The target is arsenate reductase, with this sequence: MTDFPVTIFHNPKCGTSRNTLAIIEAAGYAPTVVEYLKTGWTLEQLKDLAARTGVGARGLLRVKGTPAEELGLTDPAIADDAILAAMVEHPILVERPIVVTPKGAVLARPKERVLDVLDRQPPADAS

The starting binder is a nanobody, numbered sequentially along its chain: DVQLVESGGGLVQAGGSLRVSCAASGRTSSIADMGWFRQAPGKEREFVAAIIWYTIITYYADSVKGRFTISRDSAKNTVYLQMNSLKPEDTAVYYCAARGYGIGPNVFRSESYDYWGQGTQVTVSS

Modelled complex:
């Protein structure tokens, strides 16, 4: 039987990221946890995640608490490729958490969106 | 429409290596995931390997782990299956499959794929 691998791109200092991980674990998964602030991103990863989550490069851009505005990334005229390149240089610029499973990928903001890509549910009293 | 064309199949001695390829054409920008399945005579089609995206996550059936490697080139329109340490039980028609973006059935299930090649025969002699 092939397992159902779950990967979460995680920031342990982020409440939404921790709560999403808790939902995954409560549903019975042992996810691969990627601390992207330590491992960074490749440009190819970011292009895929922008498309696969459906939010695009600008939808993945984390503004609050990052140098996004200082780097000119909030200008609506700036190209998606420039945003993605900045995310490679500054991993903190990517919103979190991103969850990837064999069913697809989501930006789990709010955390409940993670349920769209799981094939099991947590127990009803798990929160 | 997406078309998938497999190549590289053939006859090889047990213990040998073979590389099969799958070239995608048409609306290739809509392809999110590609995989390999195989069907031996008298058996059901079974999952072999899949790439979820730009080589970030790959999946393998237990029977091929450590021997087979799935990959995509930088153009992402061609998927390869490098098959090492081949065994007679690897003899099968190998099918390439592709699907688009979205949330749906998991990548291991053949019904999750919308596009299929016609297959390429791999025969491993003892």
């Amino acid at each position: 039987m092939t397992d159902f691998p779950v990967t979460i791109f995680h920031n342990p200092k982020c409440g939404t990221s921790r709560n999403t991980l808790a939902i995954i674990e409560a549903a019975g998964y042992a996810p691969t946890v990627v601390e992207y602030l330590k491992t960074g991103w490749t440009l190819e990863q970011l292009k895929d995640l922008a498309a696969r989550t459906g939010v695009g490069a600008r939808g993945l851009l984390r503004v609050k608490g990052t140098p996004a505005e200082e780097l000119g990334l909030t200008d609506p005229a700036i190209a998606d490729d420039a945003i993605l390149a900045a995310m490679v240089e500054h991993p903190i610029l990517v919103e979190r958490p991103i969850v990837v499973t064999p069913k697809g990928a989501v930006l789990a903001r709010p955390k409940e969106r993670v349920l769209d890509v799981l094939d099991r549910q947590p127990p009803a009293d798990a929160s | 429409d997406v078309q998938l064309v497999e190549s590289g199949g053939g006859l090889v001695q047990a213990g040998g290596s073979l590389r099969v390829s799958c070239a995608a054409s048409g609306r290739t920008s809509s392809i999110a995931d590609m995989g390999w399945f195989r069907q031996a005579p008298g058996k059901e089609r079974e999952f072999v390997a899949a790439i979820i995206w730009y080589t970030i996550i790959t999946y393998y059936a237990d029977s091929v782990k450590g021997r087979f490697t799935i990959s995509r080139d930088s153009a992402k329109n061609t998927v390869y299956l490098q098959m090492n340490s081949l065994k007679p039980e690897d003899t099968a028609v190998y099918y390439c499959a592709a699907r688009g973006y979205g949330i749906g059935p998991n990548v291991f299930r053949s019904e999750s794929y919308d596009y299929w090649g016609q297959g390429t025969q791999v025969t491993v002699s003892s």

All structures here are models, and computation, not measurement, decides whether a change strengthens binding, weakens it or leaves it alone.

Step 1 makes the swaps D33S in CDR1, I52E in CDR2 and I103W in CDR3 of the binder, and the variant underperforms the starting design in silico. Neither molecule can be placed reliably on the target, so contacts cannot explain the difference. The starting design remains the current lead.

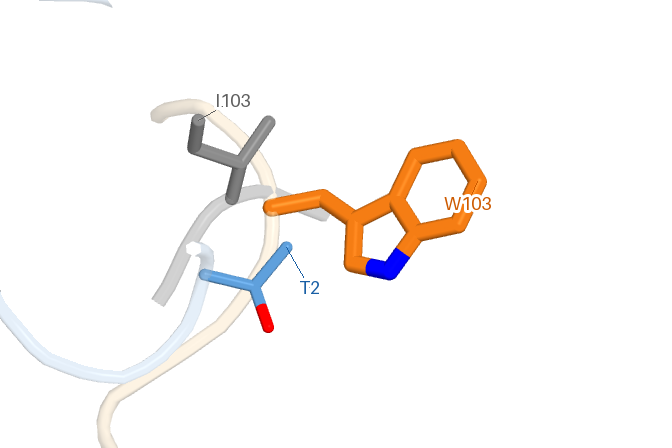
The I103W swap near target T2, with the old binder laid onto the new pose; in close-ups the old side chain is gray, the new one orange and the target's residues blue. Each close-up shows one of several predicted models, with close polar atoms joined by dashes; the text counts only contacts that most of the models share.

Step 2 pairs T55L in CDR2 with F108Y in CDR3, for a predicted gain. The model now settles on a definite binding position. Binder L55 rests against the target's helical Q45, D48 and L49 and against V100 on a strand, a partly nonpolar patch that should suit leucine. Binder Y108 lies against target D3 and P102 and hydrogen-bonds to the D3 backbone, which a phenylalanine side chain cannot do. Either swap or both may be responsible, and both enter the current lead.

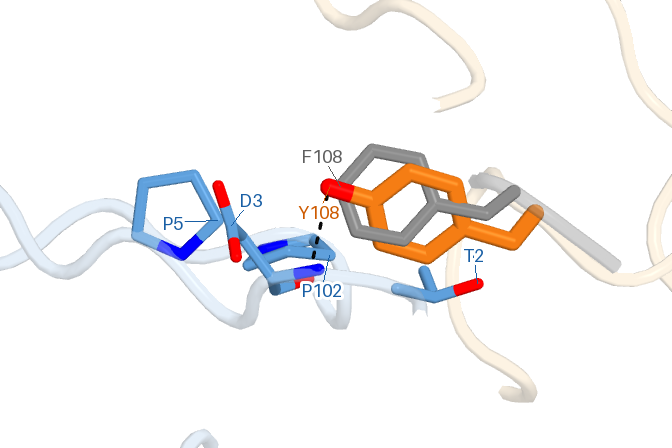
The F108Y swap with target T2, D3, P5 and P102.

Step 3 introduces A32D in CDR1 and G102D in CDR3, a combination predicted to be deleterious. The backbone of binder A32 hydrogen-bonds to target R52, whereas D32 loses that bond and brings a negative charge close to target D48. Binder G102 only grazes target K103 and G104, and D102 finds no lasting partner. Elsewhere, binder I57 gains contact with target T7, but binder D62 loses its bond to the target M1 backbone and binder I103 leaves target D116 and V117. Repulsion from D48 is a plausible cause, though the swaps are not tested separately.

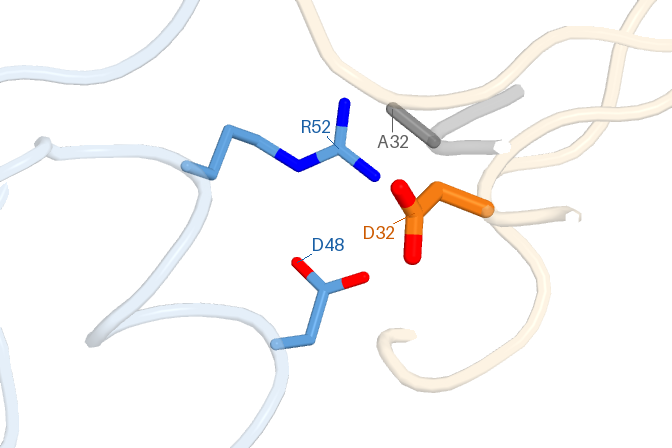
The A32D swap with target D48 and R52.

Step 4 tries Y54P in CDR2 and is predicted to be neutral. The binder's tyrosine leans on E44 and D48 of the target helix. Proline keeps both contacts and adds target Q45, while neighboring binder L55 loses touch with D48. An aromatic ring thus seems dispensable here, but with no advantage the swap is set aside.

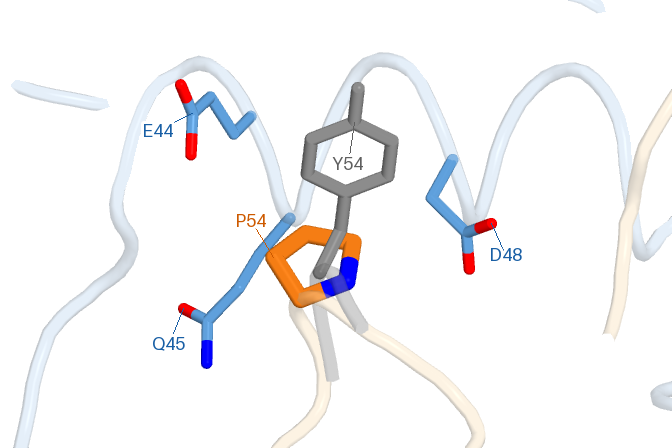
The Y54P swap with target E44, Q45 and D48.

At step 5, Y54F outperforms the current lead in silico. Phenylalanine meets the same target residues as tyrosine, E44 and D48, and the only other difference is that binder I103 loses contact with target D116. The contacts therefore offer no clear explanation. The tyrosine hydroxyl has no hydrogen bond to the target, so removing it may cost little. F54 is carried forward.

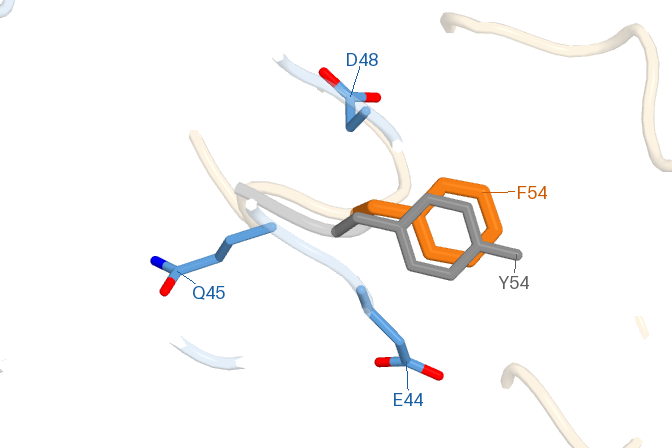
The Y54F swap with target E44, Q45 and D48.

Step 6 makes the CDR2 swap I52L, and the predicted gain is large. Both isomers sit against target R52, whose long aliphatic stem can support a nonpolar neighbor. Around them the interface shifts: binder Y101 gains contact with target D48, while the hydrogen bonds from binder A32 to target R52 and from binder R99 to the target P102 backbone disappear, as does the contact of binder I103 with target V117. Leucine branches farther from the backbone than isoleucine and may let the loops seat better, although the contacts alone do not account for so large an effect. L52 joins the current lead.

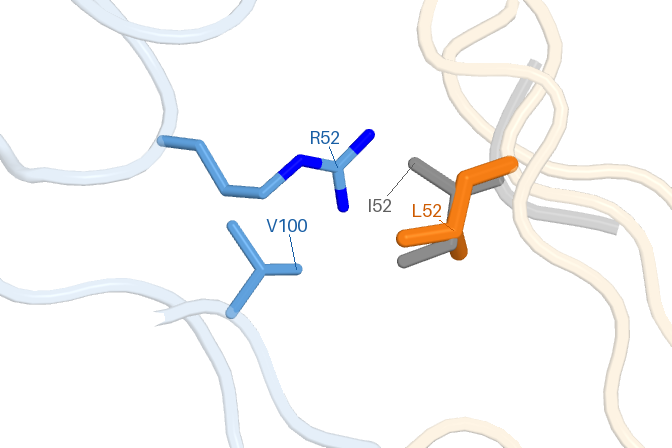
The binder's I52L swap with target R52 and V100.

Step 7, Y59S in CDR2, is expected to hurt binding. The binder's tyrosine spans target P5 and P102, and proline rings are good partners for an aromatic face. Serine reaches only P5. Binder Y60 gains hydrogen bonds to target D3 through its backbone, binder Y108 gains contact with target F4, and binder D62 no longer sits near the like charge of D3. These changes apparently fail to make up for the missing ring, and Y59 stays.

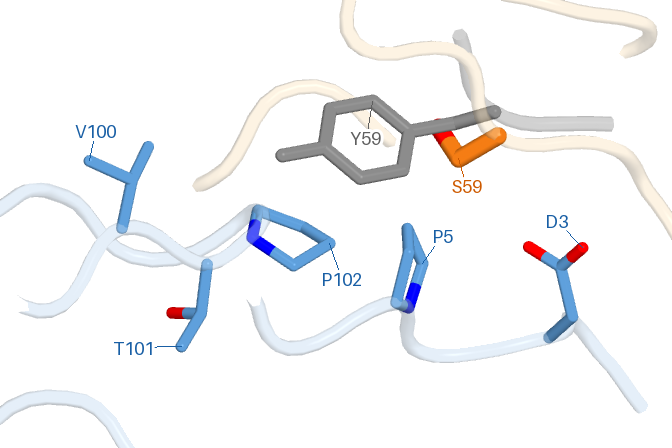
The Y59S swap with target D3, P5, V100, T101 and P102.

Step 8 combines D33Y with L55F and gives a large predicted loss. In the current lead, binder D33 forms a salt bridge with target R52, and binder L55 fits against target Q45, D48, L49 and V100. The variant has no dependable placement. Tyrosine cannot supply the charge for the bridge, and phenylalanine may be too bulky for the leucine's site, but the blame cannot be divided between them.

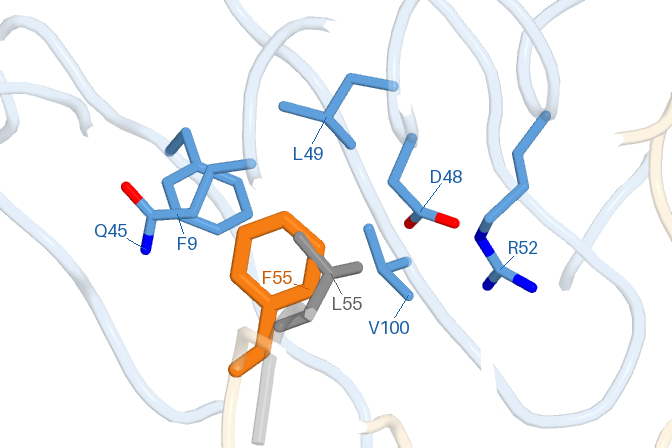
The L55F swap with target F9, Q45, D48, L49, R52 and V100.

With Y101K in CDR3, step 9 is inferior by the score. Binder Y101 hydrogen-bonds to target D48 and lies along D48, A51 and R52. Lysine merely brushes A51, and binder N106 also loses contact with target K103. Although a lysine could in principle pair with D48, no such bridge forms. This stretch of helix seems to favor a broad ring with a polar tip over a flexible cation.

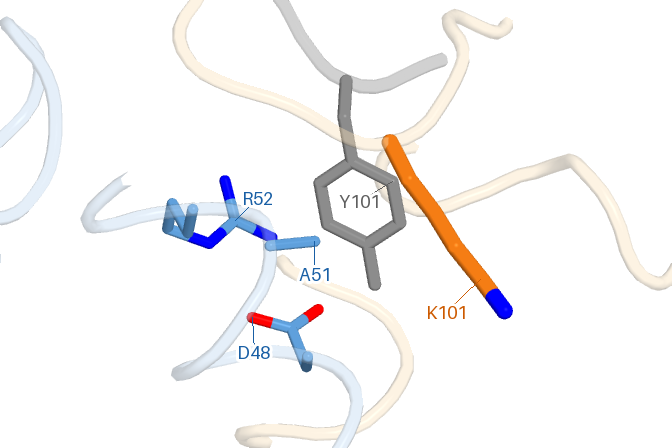
The Y101K swap with target D48, A51 and R52.

Step 10 tests L52K, which is predicted to be strongly deleterious. The binder's leucine rests on target R52, and with lysine in its place the model cannot position the binder with confidence. A likely reason is that a nonpolar contact has been traded for a positive charge beside a positive arginine. L52 is retained.

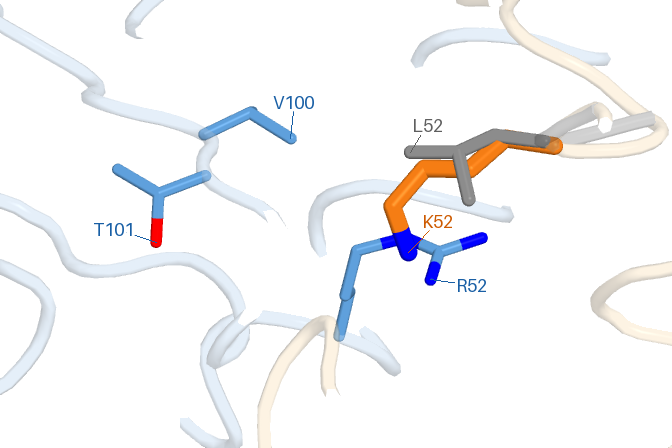
The binder's L52K swap with target R52, V100 and T101, with the variant laid onto the earlier design's pose.

At step 11, L55K underperforms the current lead in silico by a wide margin. The leucine's contacts with target Q45, D48, L49 and V100 vanish, and lysine makes no persistent ones of its own. Binder I56 takes up Q45 and D48, and the binder A32 backbone again bonds to target R52, but binder I57 leaves target T7 and binder Y101 loses its hold on D48. The nonpolar L49 and V100 probably make this a poor place for a charge, despite the acid nearby. Because this swap is made alone, it shows how much the modelled interface depends on position 55.

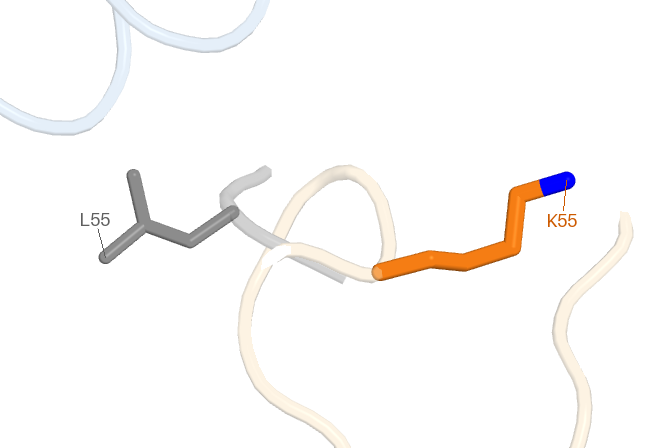
The L55K swap, with the old binder laid onto the new pose and no target residue close enough to be drawn.

Step 12 makes Y59R, and the result is a large predicted loss. The tyrosine's contact with target P5 and P102 gives way to a model with no trustworthy binding position. Arginine is long and has a flat end, yet it is also charged and flexible. Taken with the serine result, this suggests that the prolines favor an uncharged ring, and that length alone is no substitute.

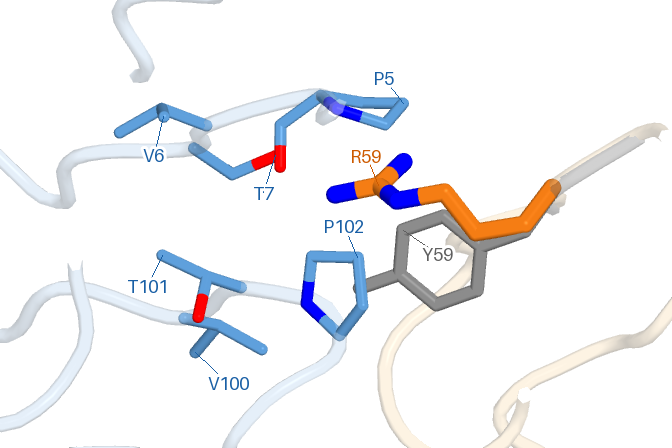
The Y59R swap with target P5, V6, T7, V100, T101 and P102, with the variant laid onto the earlier design's pose.

Step 13 changes CDR3 by G104L, N106Y and S110A, and the set is predicted to be beneficial. Binder N106 touches only target K103, while Y106 keeps that contact and extends to target F4, offering its ring to both a lysine stem and another aromatic. Binder Y59 also gains contact with target T101. Binder positions 104 and 110 have no sustained target contact before or after. Y106 is the most visible contributor, but the other swaps could act through loop shape, and all three pass into the current lead.

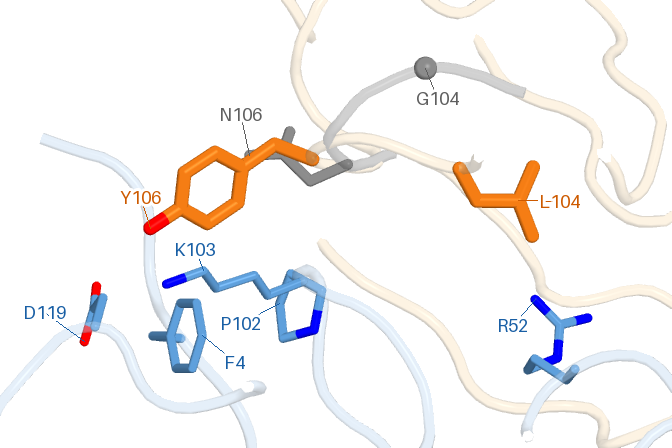
The N106Y and G104L swaps with target F4, R52, P102, K103 and D119.

Step 14, F54Y with Y106W, is expected to make little difference. Binder position 54 meets target E44 and D48 with either ring, and W106 adds target D119 to the F4 and K103 contacts of tyrosine. Since phenylalanine was preferred at 54 in step 5, a loss there might be offsetting a gain from tryptophan, but the pair cannot establish that. The current lead keeps F54 and Y106.

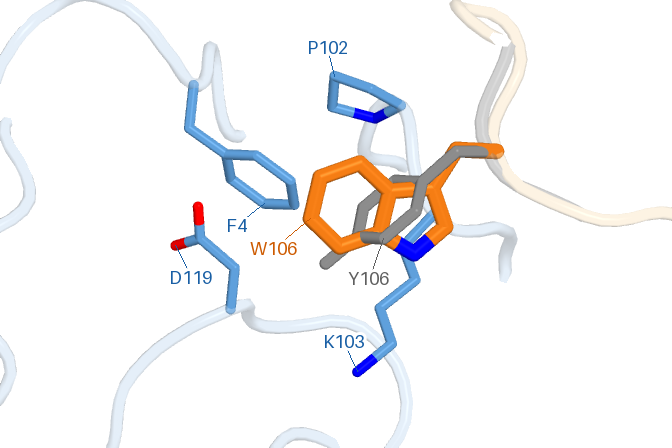
The Y106W swap with target F4, P102, K103 and D119.

Step 15 brings together A32R, L52Y and L104T, and the variant is far inferior by the score. Binder Y52 keeps the contact with target R52, adds V100 and T101, and hydrogen-bonds to the backbone of target T101 and P102. Binder R32, like the alanine, only skims target R52, and binder position 104 still has no regular partner. The contacts do not explain the result. Tyrosine may crowd the site, or R32 may put an unwelcome positive charge near the target's arginine. In either case, more contacts need not mean better predicted binding.

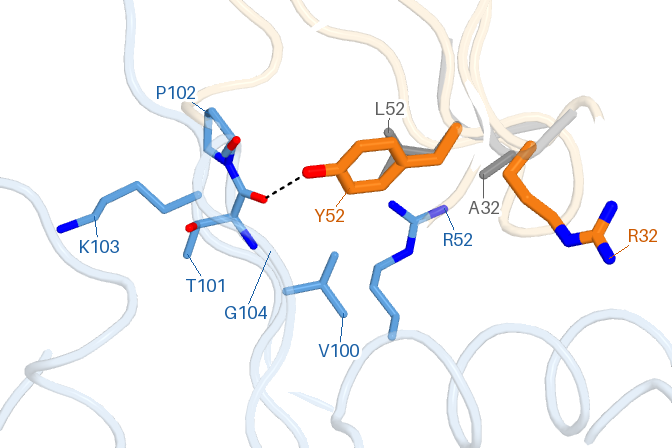
The binder's L52Y and A32R swaps with target R52, V100, T101, P102, K103 and G104.

Step 16 applies L55T and Y108G, which together are expected to hurt greatly. Binder T55 makes only glancing contact with target Q45, D48 and L49 and no longer reaches V100. Binder G108 gives up both the hydrogen bond to the target D3 backbone and the contact with target P102, and binder Y106 slips off target K103. Both positions changed in step 2 are stripped back at once, so their importance as a pair is supported while their separate shares remain unknown.

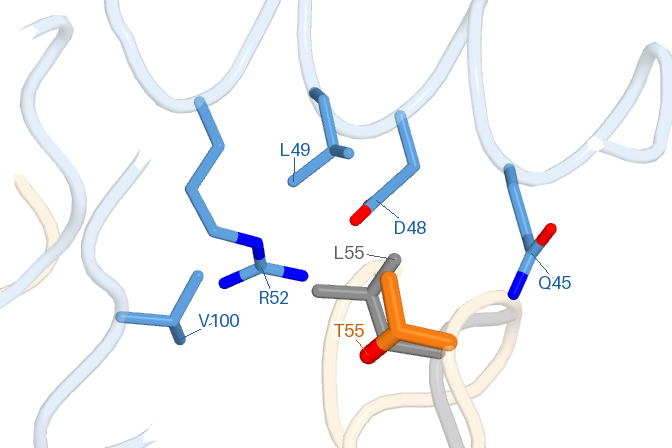
The L55T swap with target Q45, D48, L49, R52 and V100.

At step 17, I57L in CDR2 is predicted to be neutral. Binder I57 touches target T7 and V100, whereas leucine keeps only V100, and binder Y59 loses a hydrogen bond to the target T101 backbone. Neither lost contact appears decisive. The exchange of isomers that mattered so much at binder position 52 has little effect here, and I57 stays.

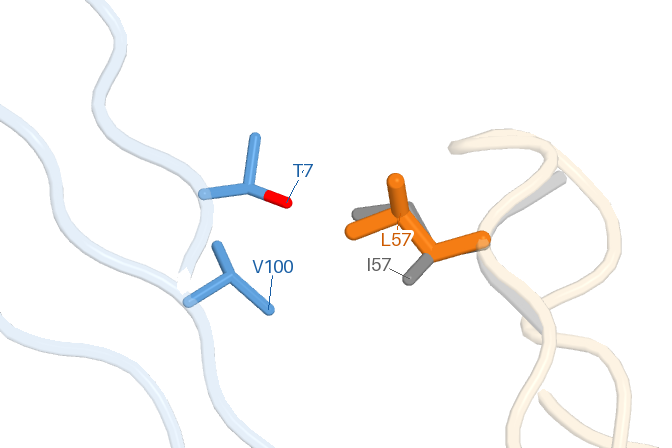
The I57L swap with target T7 and V100.

Step 18 repeats Y59S on the current lead, and it again underperforms in silico. By now binder Y59 contacts target P5, T101 and P102 and hydrogen-bonds to the T101 backbone. Serine retains P5 and bonds to target D3, as does the backbone of binder Y60. As in step 7, new polar contacts at D3 do not seem to replace a ring that reaches across to P102.

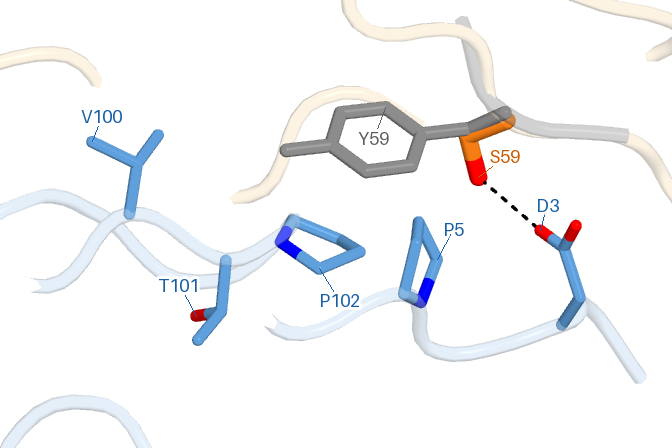
The Y59S swap with target D3, P5, V100, T101 and P102.

The best design overall is the one from step 13, carrying I52L, Y54F, T55L, G104L, N106Y, F108Y and S110A. It far outperforms the starting nanobody in silico, and its interface is modelled with confidence.

Its sequence is: DVQLVESGGGLVQAGGSLRVSCAASGRTSSIADMGWFRQAPGKEREFVAAILWFLIITYYADSVKGRFTISRDSAKNTVYLQMNSLKPEDTAVYYCAARGYGILPYVYRAESYDYWGQGTQVTVSS

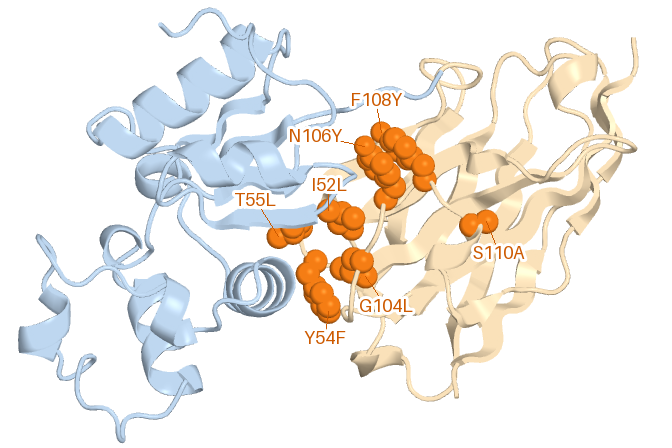
The whole final complex, with the target pale blue, the binder pale orange and the side chains that differ from the start shown as orange spheres.

Against this target, the predictions favor a binder that covers the helix face from E44 to R52, the strand residues T7, V100 and T101, and the loops around P5 and P102. Single swaps give the firmest guidance. The binder does best with leucine at 52 against target R52, leucine at 55 against target L49 and V100, tyrosine at 59 across the target's prolines, and tyrosine at 101 bonded to target D48. Phenylalanine is preferred at binder position 54, and either isoleucine or leucine serves at 57.

Evidence from combined swaps also favors an aromatic at binder position 106 beside target F4 and K103, tyrosine at 108 reaching the target D3 backbone, and keeping binder D33 for its salt bridge with target R52. Contacts never tested by a swap complete the model: binder V107 pairs backbone to backbone with target P102, and framework residues D62 and K65 hold the target's N-terminus, K65 through a salt bridge with D3.

The predictions disfavor lysine at binder positions 52, 55 and 101, and arginine or serine at 59. With less certainty, they also disfavor a charge at 32, larger rings at 52 or 55, and small side chains at 55 and 108. Although the target surface carries many charges, the modelled gains come from well-fitted aliphatic and aromatic side chains, and no variant that adds a charged residue improves on the design it came from.